User: The target is a bacterial mechanosensitive ion channel, and the binder is a 63-residue minibinder.
Target sequence: MSHRRLKETIGVRYNDFGVVEPIVADIRAMLATHDGIDTTQTLIVNFNAFVPSSLDIMVYTFTKTTVWVTFHEIKQDVLLRIGRIVESHGAEIAFPTQTVYLAQPEEPPEAMRPAAAPPAAR
Starting binder: SSEEEREIAKVLTRIALRHLKEGIEILREKEARGSDFPKAHREFLEELIERQREAKEMLKALS

Modelled complex:
């Protein structure tokens, strides 16, 4: 079932190349102990591609749940923890093509961008 | 420099090849055990093999 597999691509900046290995190791360790991840299933965390703007770490693992809402809560928690791991190494997440689906603020709906803030600032 | 960037790319490509080998080995070992090997695992294994081919070509081009 598609809701059980967590397959994500996390990009980091080229300037962060010196910490790719420890980042991969920390992500792998975090997933191995995450309550929402089924550690009896396959767990792969690999740096395995790079493009001009990012070094790509691929995560391939499975959640314990097949319930749609719970899966997305686990996915969100995992991605936030990955972000904290990346930041803990002094690195920054880059936004490759796969990350576009995960980086919701990157293209906010027109209604969200607006309007609201501005003009009444007195 | 250009030379420094090329050397960094070689290092990164070698790291990627090691990680690809590890991931491929994990999936092939699971396949060999005769346990449940779902379509998703087969598709991911094929993806890793293709990335490995690409990385080997890149390392050759950088050398």
């Amino acid at each position: 079932m598609s809701h059980r597999r967590l397959k994500e691509t996390i990009g980091v900046r080229y300037n962060d190349f010196g910490v790719v290995e420890p980042i991969v190791a920390d992500i792998r360790a975090m997933l191995a102990t995450h309550d929402g991840i089924d550690t009896t299933q396959t767990l792969i965390v690999n740096f395995n591609a790079f493009v001009p703007s990012s070094l790509d770490i691929m995560v391939y693992t499975f959640t314990k749940t097949t319930v749609w809402v719970t899966f997305h809560e686990i996915k969100q928690d995992v991605l936030l923890r990955i972000g904290r791991i990346v930041e803990s190494h002094g690195a920054e997440i880059a936004f490759p093509t796969q990350t576009v689906y995960l980086a919701q603020p990157e293209e906010p709906p027109e209604a969200m961008r607006p309007a609201a803030a501005p003009p009444a600032a007195r | 420099s250009s030379e420094e960037e090329r050397e960094i790319a070689k290092v990164l490509t070698r790291i990627a090849l090691r990680h690809l080998k590890e991931g491929i080995e994990i999936l092939r070992e699971k396949e060999a055990r005769g346990s449940d090997f779902p379509k998703a695992h087969r598709e991911f294994l094929e993806e890793l093999i293709e990335r490995q081919r690409e990385a080997k070509e890149m390392l050759k081009a950088l050398s």
Every structure here is computed, and every effect on binding is a calculated estimate that no experiment has tested. Round 1 is H19S, on the binder's first helix. Is the mutation harmful or helpful?

Model: Harmful, apparently: the prediction is for weaker binding, so H19 stays. In the starting design, the H19 side chain hydrogen-bonds to the target's E21 and to the backbone of its F47, and it rests against V24, N46 and F47. H19's own backbone also bonds to N46. The serine variant has no reliable modelled pose, so its contacts can't be read. A likely reason is size: serine is polar too, but too small to cover the same ground.

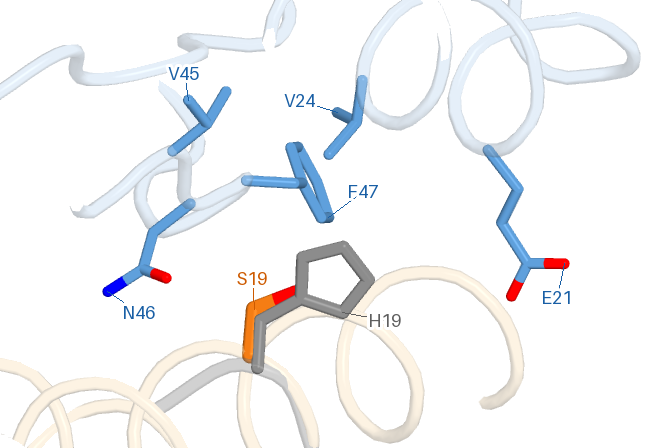
H19S in close-up, with the old side chain in gray, the new one in orange and the target's E21, V24, V45, N46 and F47 in blue. Dashes in these pictures mark polar contacts in a single prediction; the description keeps to bonds found in a majority of the models.

User: Round 2 is K30Y, near the far end of the same helix, again on the starting design. Is the interaction with the target likely to be reinforced?

Model: No, it is likely undermined, by the model's estimate, and K30 is kept. The contacts offer little explanation. K30 only grazes the target's T42 in the starting design, so there is no strong interaction to lose, and the tyrosine variant gives no dependable pose to compare. Tyrosine swaps a flexible positive charge for a bulky aromatic ring, but which of those differences matters is unclear.

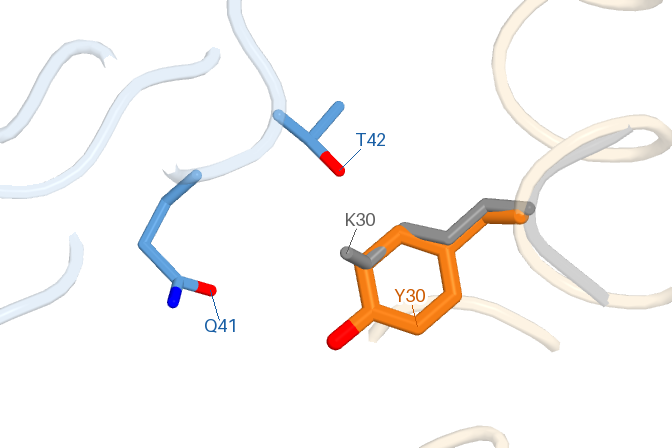
K30Y in close-up, with the target's Q41 and T42.

User: Round 3 joins two helix 1 mutations, I15Q/I26L, still on the starting design. Any binding benefit?

Model: None. It's a liability, and a large one as predicted, so both isoleucines stay. I15 lies against the target's E21 and F47, while I26 sits on I44. No trustworthy pose exists for the double variant. I15Q looks the more disruptive on paper, since it puts a polar amide where a greasy side chain meets an aromatic ring, whereas I26L only reshapes a greasy one. That is inference: the two were never tried apart, so neither can be blamed alone.

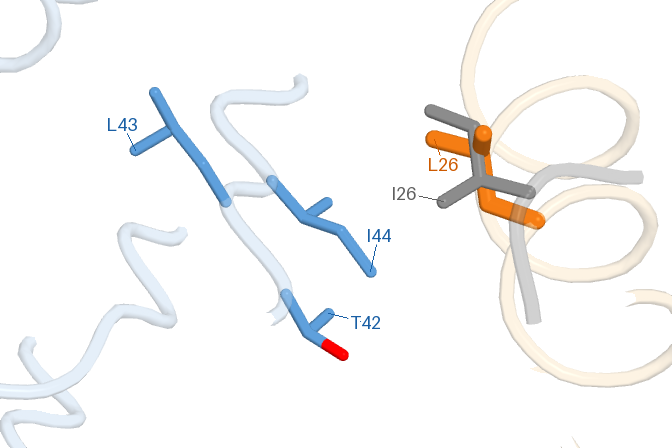
The I26L part of the double mutation in close-up, with the target's T42, L43 and I44.

User: Round 4 is another pair on the starting design: G23V on helix 1 and M58I near the end of helix 2. Does G23V/M58I strengthen the binding of the binder to the target?

Model: No, predicted binding gets much weaker, and the working design is unchanged. G23 lies close to the target's I44 and N46 with only slight contact, and the binder's M58 packs against F50. The variant's pose is too uncertain to show what replaces them. Valine's added bulk may crowd the spot where glycine fits, but M58I changes a real contact as well, and the pair can't be untangled.

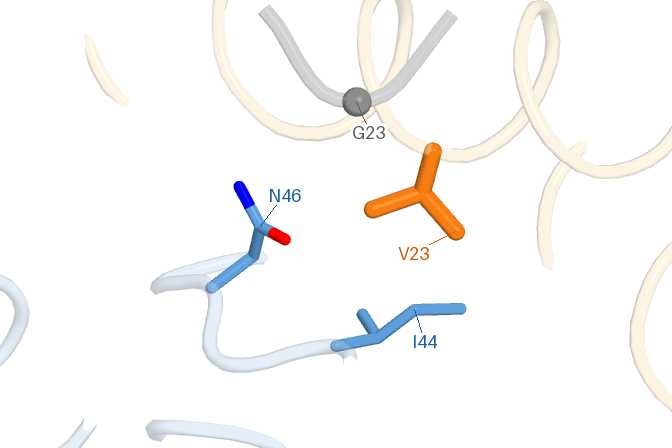
The G23V part of the double mutation in close-up, with the target's I44 and N46.

User: Round 5 is E47S, in the middle of helix 2, on the same starting design. Is the variant predicted to bind the target more strongly?

Model: No, it appears to bind far more weakly, so E47 remains. E47 forms a salt bridge with the target's K7 and also touches the target's M58. The serine variant has no pose worth reading, but serine carries no charge and is shorter, so it can't form that salt bridge. Losing it is the probable reason.

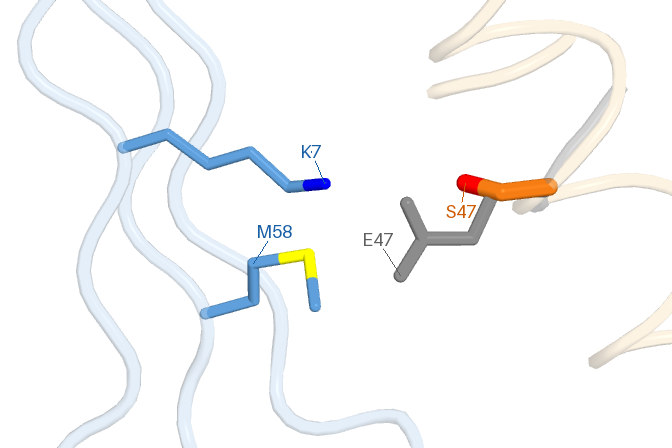
E47S in close-up, the variant laid onto the earlier design's pose, with the target's K7 and M58.

User: Round 6 pairs A16M on helix 1 with A40D at the start of helix 2, on the starting design. Harmful or helpful?

Model: Helpful, apparently, and by a large predicted margin, so A16M/A40D becomes the working design. A16 touches the target's F47 and N48; M16 keeps both and extends to A49 and F50. D40 does what A40 did, resting against R5 while its backbone hydrogen-bonds to Y60. The longer, greasy methionine plausibly helps by covering more of the target, but an acid next to R5 could contribute too. The round doesn't separate them.

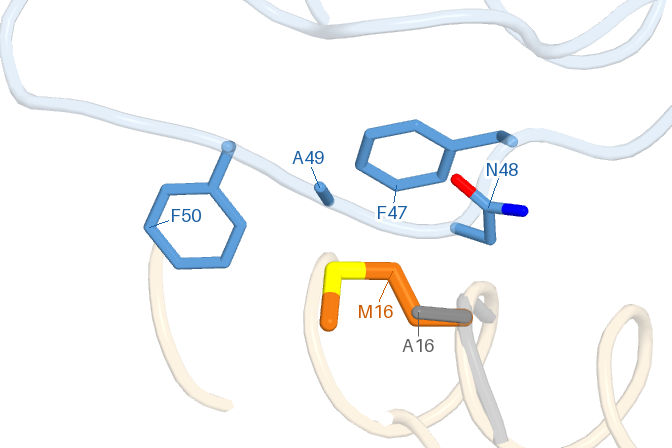
The A16M part of the double mutation in close-up, with the target's F47, N48, A49 and F50.

User: Round 7 adds L12F, on helix 1, to the design carrying M16 and D40. Is the interaction with the target likely to be reinforced?

Model: No, it is likely undermined, according to the prediction, and L12 is retained. L12 sits among the target's Y14, F17, F47 and F50. F12 still meets Y14, F17 and F50 and picks up L55, but lets go of F47. Nearby, the binder's I8 loses its contact with F17, while H19 gains one with E21. Perhaps the larger, rigid ring fits this pocket less well than leucine, even though the surroundings are aromatic.

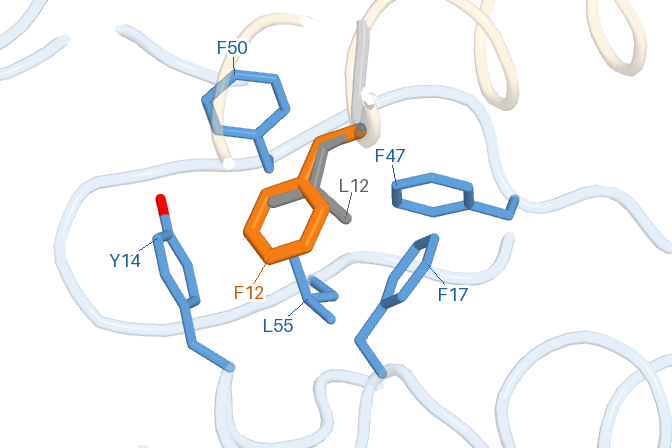
L12F in close-up, the old binder laid onto the new pose, with the target's Y14, F17, F47, F50 and L55.

User: Round 8 tries the same kind of swap elsewhere on helix 1: L20F, on the design with M16 and D40. Any binding benefit?

Model: Yes, a predicted benefit, and a large one, so F20 joins the working design. Position 20 itself explains little, because leucine and phenylalanine both lie against the target's N48. The differences are elsewhere: A9 now reaches F50, D40 forms a salt bridge with R5, and H41 touches T42. Against that, H19 gives up its hydrogen bond to E21 and its packing on F47. The new salt bridge may be part of the gain, though the link to F20 is indirect.

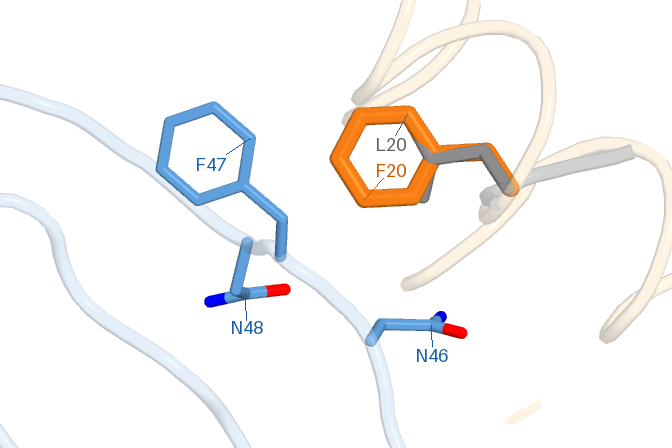
L20F in close-up, the old binder laid onto the new pose, with the target's N46, F47 and N48.

User: Round 9 goes to the binder's last residue with S63N, on the design that now holds M16, F20 and D40. Does it strengthen the binding of the binder to the target?

Model: No, predicted binding stays about the same, and S63 is kept. Neither serine nor asparagine holds a steady contact with the target from this loop position. Exchanging one small polar side chain for another away from the interface would be expected to matter little.

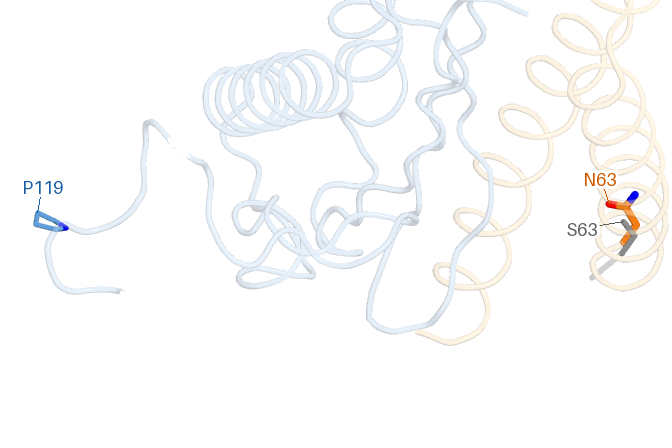
S63N in close-up, with the target's P119.

User: Round 10 returns to position 40 with D40H, on that same working design. Is the variant predicted to bind the target more strongly?

Model: No, it appears to bind far more weakly, so D40 stays. D40 packs on the target's R5 and forms a salt bridge with it, while its backbone hydrogen-bonds to Y60. The histidine variant yields no pose firm enough to read. Histidine can't supply the negative charge that pairs with R5, which is the likeliest reason for the drop.

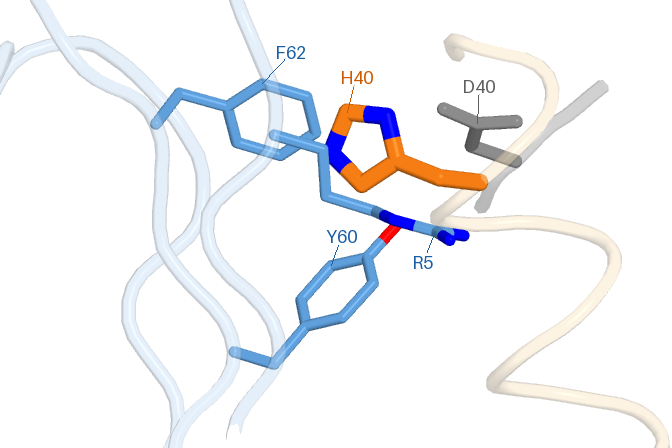
D40H in close-up, the variant laid onto the earlier design's pose, with the target's R5, Y60 and F62.

User: Round 11 is E47Q, on the unchanged working design. Glutamine is almost the same size as glutamate but neutral. Harmful or helpful?

Model: Harmful, apparently, with a large predicted loss, and E47 is kept. E47 still holds its salt bridge to the target's K7 in this design. The pose with glutamine is unreliable, but the comparison is informative: the length is preserved and only the charge goes. Together with E47S, it suggests that K7 needs a negative partner here, and that polarity alone doesn't suffice.

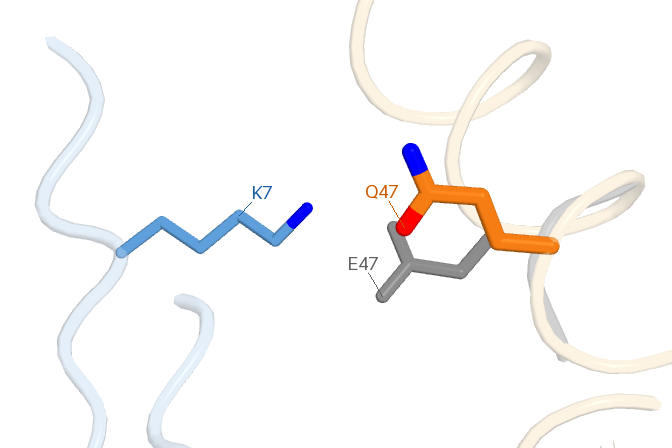
E47Q in close-up, the variant laid onto the earlier design's pose, with the target's K7.

User: Round 12 is E47P, at the same position and on the same design. Is the interaction with the target likely to be reinforced?

Model: No, it is likely undermined, and severely, in the prediction; E47 stays again. Proline has no charge to offer the target's K7, so the salt bridge is lost as with serine and glutamine. It also tends to break helices, and position 47 is in the middle of one. Either effect could account for the result, and no settled pose is available to weigh them.

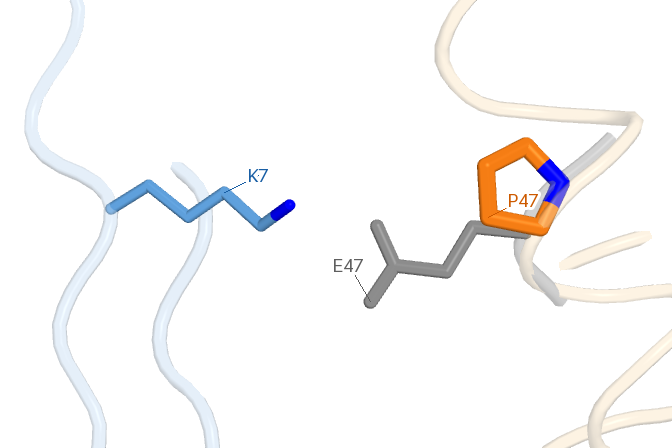
E47P in close-up, the variant laid onto the earlier design's pose, with the target's K7.

User: Round 13 is A61N, near the end of helix 2, with M16, F20 and D40 still in place. Any binding benefit?

Model: No benefit, no harm, as far as the prediction goes, and A61 remains. Neither alanine nor asparagine keeps a steady contact with the target. The binder's H41 stops touching T42 in the new model, but that contact seems to count for little. As with S63N, a small change outside the interface leaves the estimate where it was.

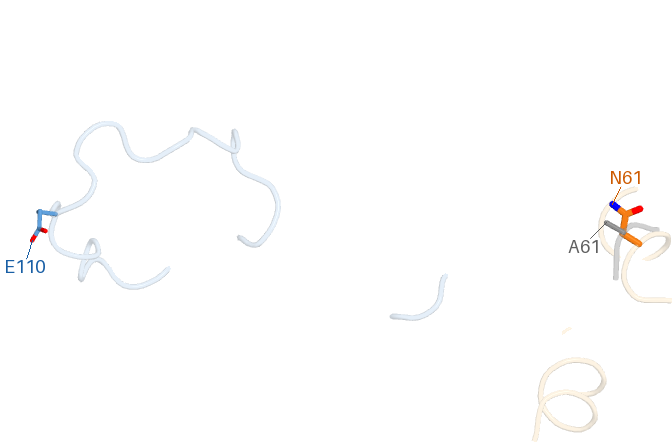
A61N in close-up, with the target's E110.

User: Round 14 is S63M, back at the last residue, on the same working design. Does it strengthen the binding of the binder to the target?

Model: No, predicted binding gets much weaker, so S63 is kept. Position 63 has no steady target contact with either side chain, so nothing local explains the size of the drop. Farther away, I8 loses its contact with the target's Y14, and the backbone of H41 loses its hydrogen bond to Y60. How a greasy side chain at the tail would cause that isn't clear. Asparagine was tolerated here, so the position accepts some changes but not this one.

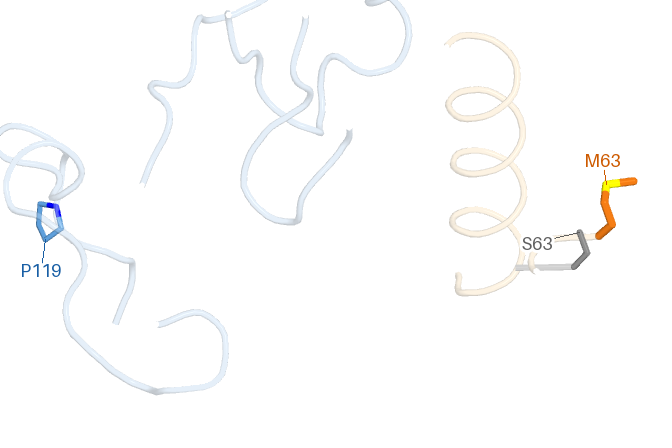
S63M in close-up, with the target's P119.

User: Round 15 is F44L, on the inner face of helix 2, on the design with M16, F20 and D40. Is the variant predicted to bind the target more strongly?

Model: Yes, it appears to bind more strongly, and L44 enters the working design. F44 spreads over the target's K7, I44, M58 and Y60, while L44 keeps only M58 and Y60. R51 gains a side-chain hydrogen bond to the backbone of N48, but M16 loses N48, the backbone of D40 loses its bond to Y60, and H41 loses T42. The contacts therefore don't clearly account for the gain. Perhaps the smaller leucine simply fits with less strain.

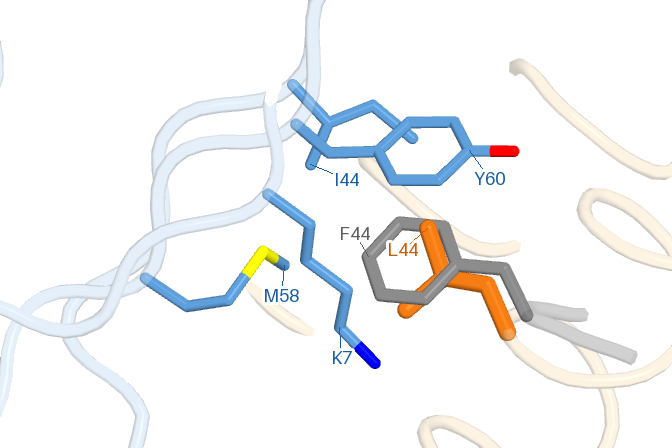
F44L in close-up, with the target's K7, I44, M58 and Y60.

User: Round 16 is H41D, next to D40 on helix 2, now with L44 in the background. Harmful or helpful?

Model: Helpful, apparently, with a clear predicted gain, so D41 is carried forward. H41 hydrogen-bonds to the target's T42 and Y60, bonds to Y60 through its backbone as well, and packs on Y60 and F62. D41 keeps all the hydrogen bonds but gives up the packing. Elsewhere, K30 now hydrogen-bonds to Q41 and T42, and M16 touches N48 again. A compact acid that retains the polar contacts seems to suit this spot, and the new K30 bonds may add to the effect.

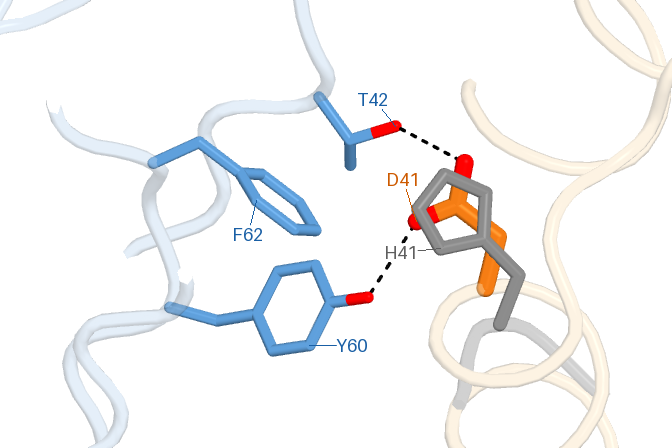
H41D in close-up, with the target's T42, Y60 and F62.

User: Round 17 is L44V/L48W, two helix 2 mutations on the design carrying M16, F20, D40, D41 and L44. Is the interaction with the target likely to be reinforced?

Model: No, it is likely undermined, and heavily, by the model's estimate; both leucines stay. V44 keeps the target's Y60 but loses its M58. W48 turns a faint contact with I44 and N46 into firm packing on both, plus M58. Meanwhile L12 trades F17 for L55, and R51 no longer packs on N48. Tryptophan's bulk may disturb the fit despite its added contacts, but valine's shorter reach could be at fault too, and the pair isn't resolved.

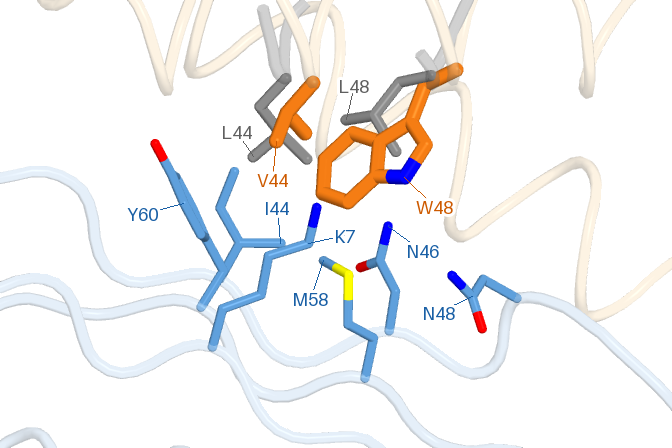
L44V/L48W in close-up, with the target's K7, I44, N46, N48, M58 and Y60.

User: So which design comes out best overall?

Model: The one from round 16, which differs from the start by A16M, L20F, A40D, H41D and F44L. It is predicted to bind far more strongly than the starting design.
Best design: SSEEEREIAKVLTRIMLRHFKEGIEILREKEARGSDFPKDDRELLEELIERQREAKEMLKALS

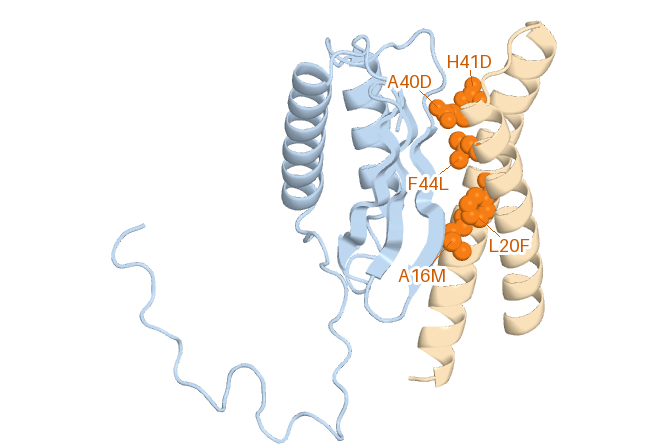
The whole final complex, with the target in pale blue, the binder in pale orange and the side chains that differ from the start as orange spheres.

User: What does this target want from a binder?

Model: The predictions favor a greasy face on helix 1 and well-placed acids on helix 2. On helix 1, I8, L12, I15 and M16 cover the target's aromatic patch around F17, F47 and F50. Leucine is preferred to phenylalanine at 12, yet phenylalanine is preferred to leucine at 20, so ring size has to be judged site by site. H19 should keep its reach, since serine is predicted to do worse, and K30 is favored over tyrosine.

On helix 2, the clearest demand is a negative charge at 47 to face the target's K7: serine, glutamine and proline all cost a great deal in the predictions. Aspartate at 40 suits R5, and histidine there does badly, though aspartate's original gain came together with M16. At 41, aspartate is favored over histidine, and at 44, leucine over phenylalanine.

What to avoid is removing those charges, or assuming that more bulk or more contact means better binding. The tail tolerates asparagine at 61 or 63, but methionine at 63 is predicted to be costly for reasons the contacts don't show. The verdicts on I15Q, I26L, G23V, M58I, L44V and L48W stay open individually, because each was only tried as part of a pair.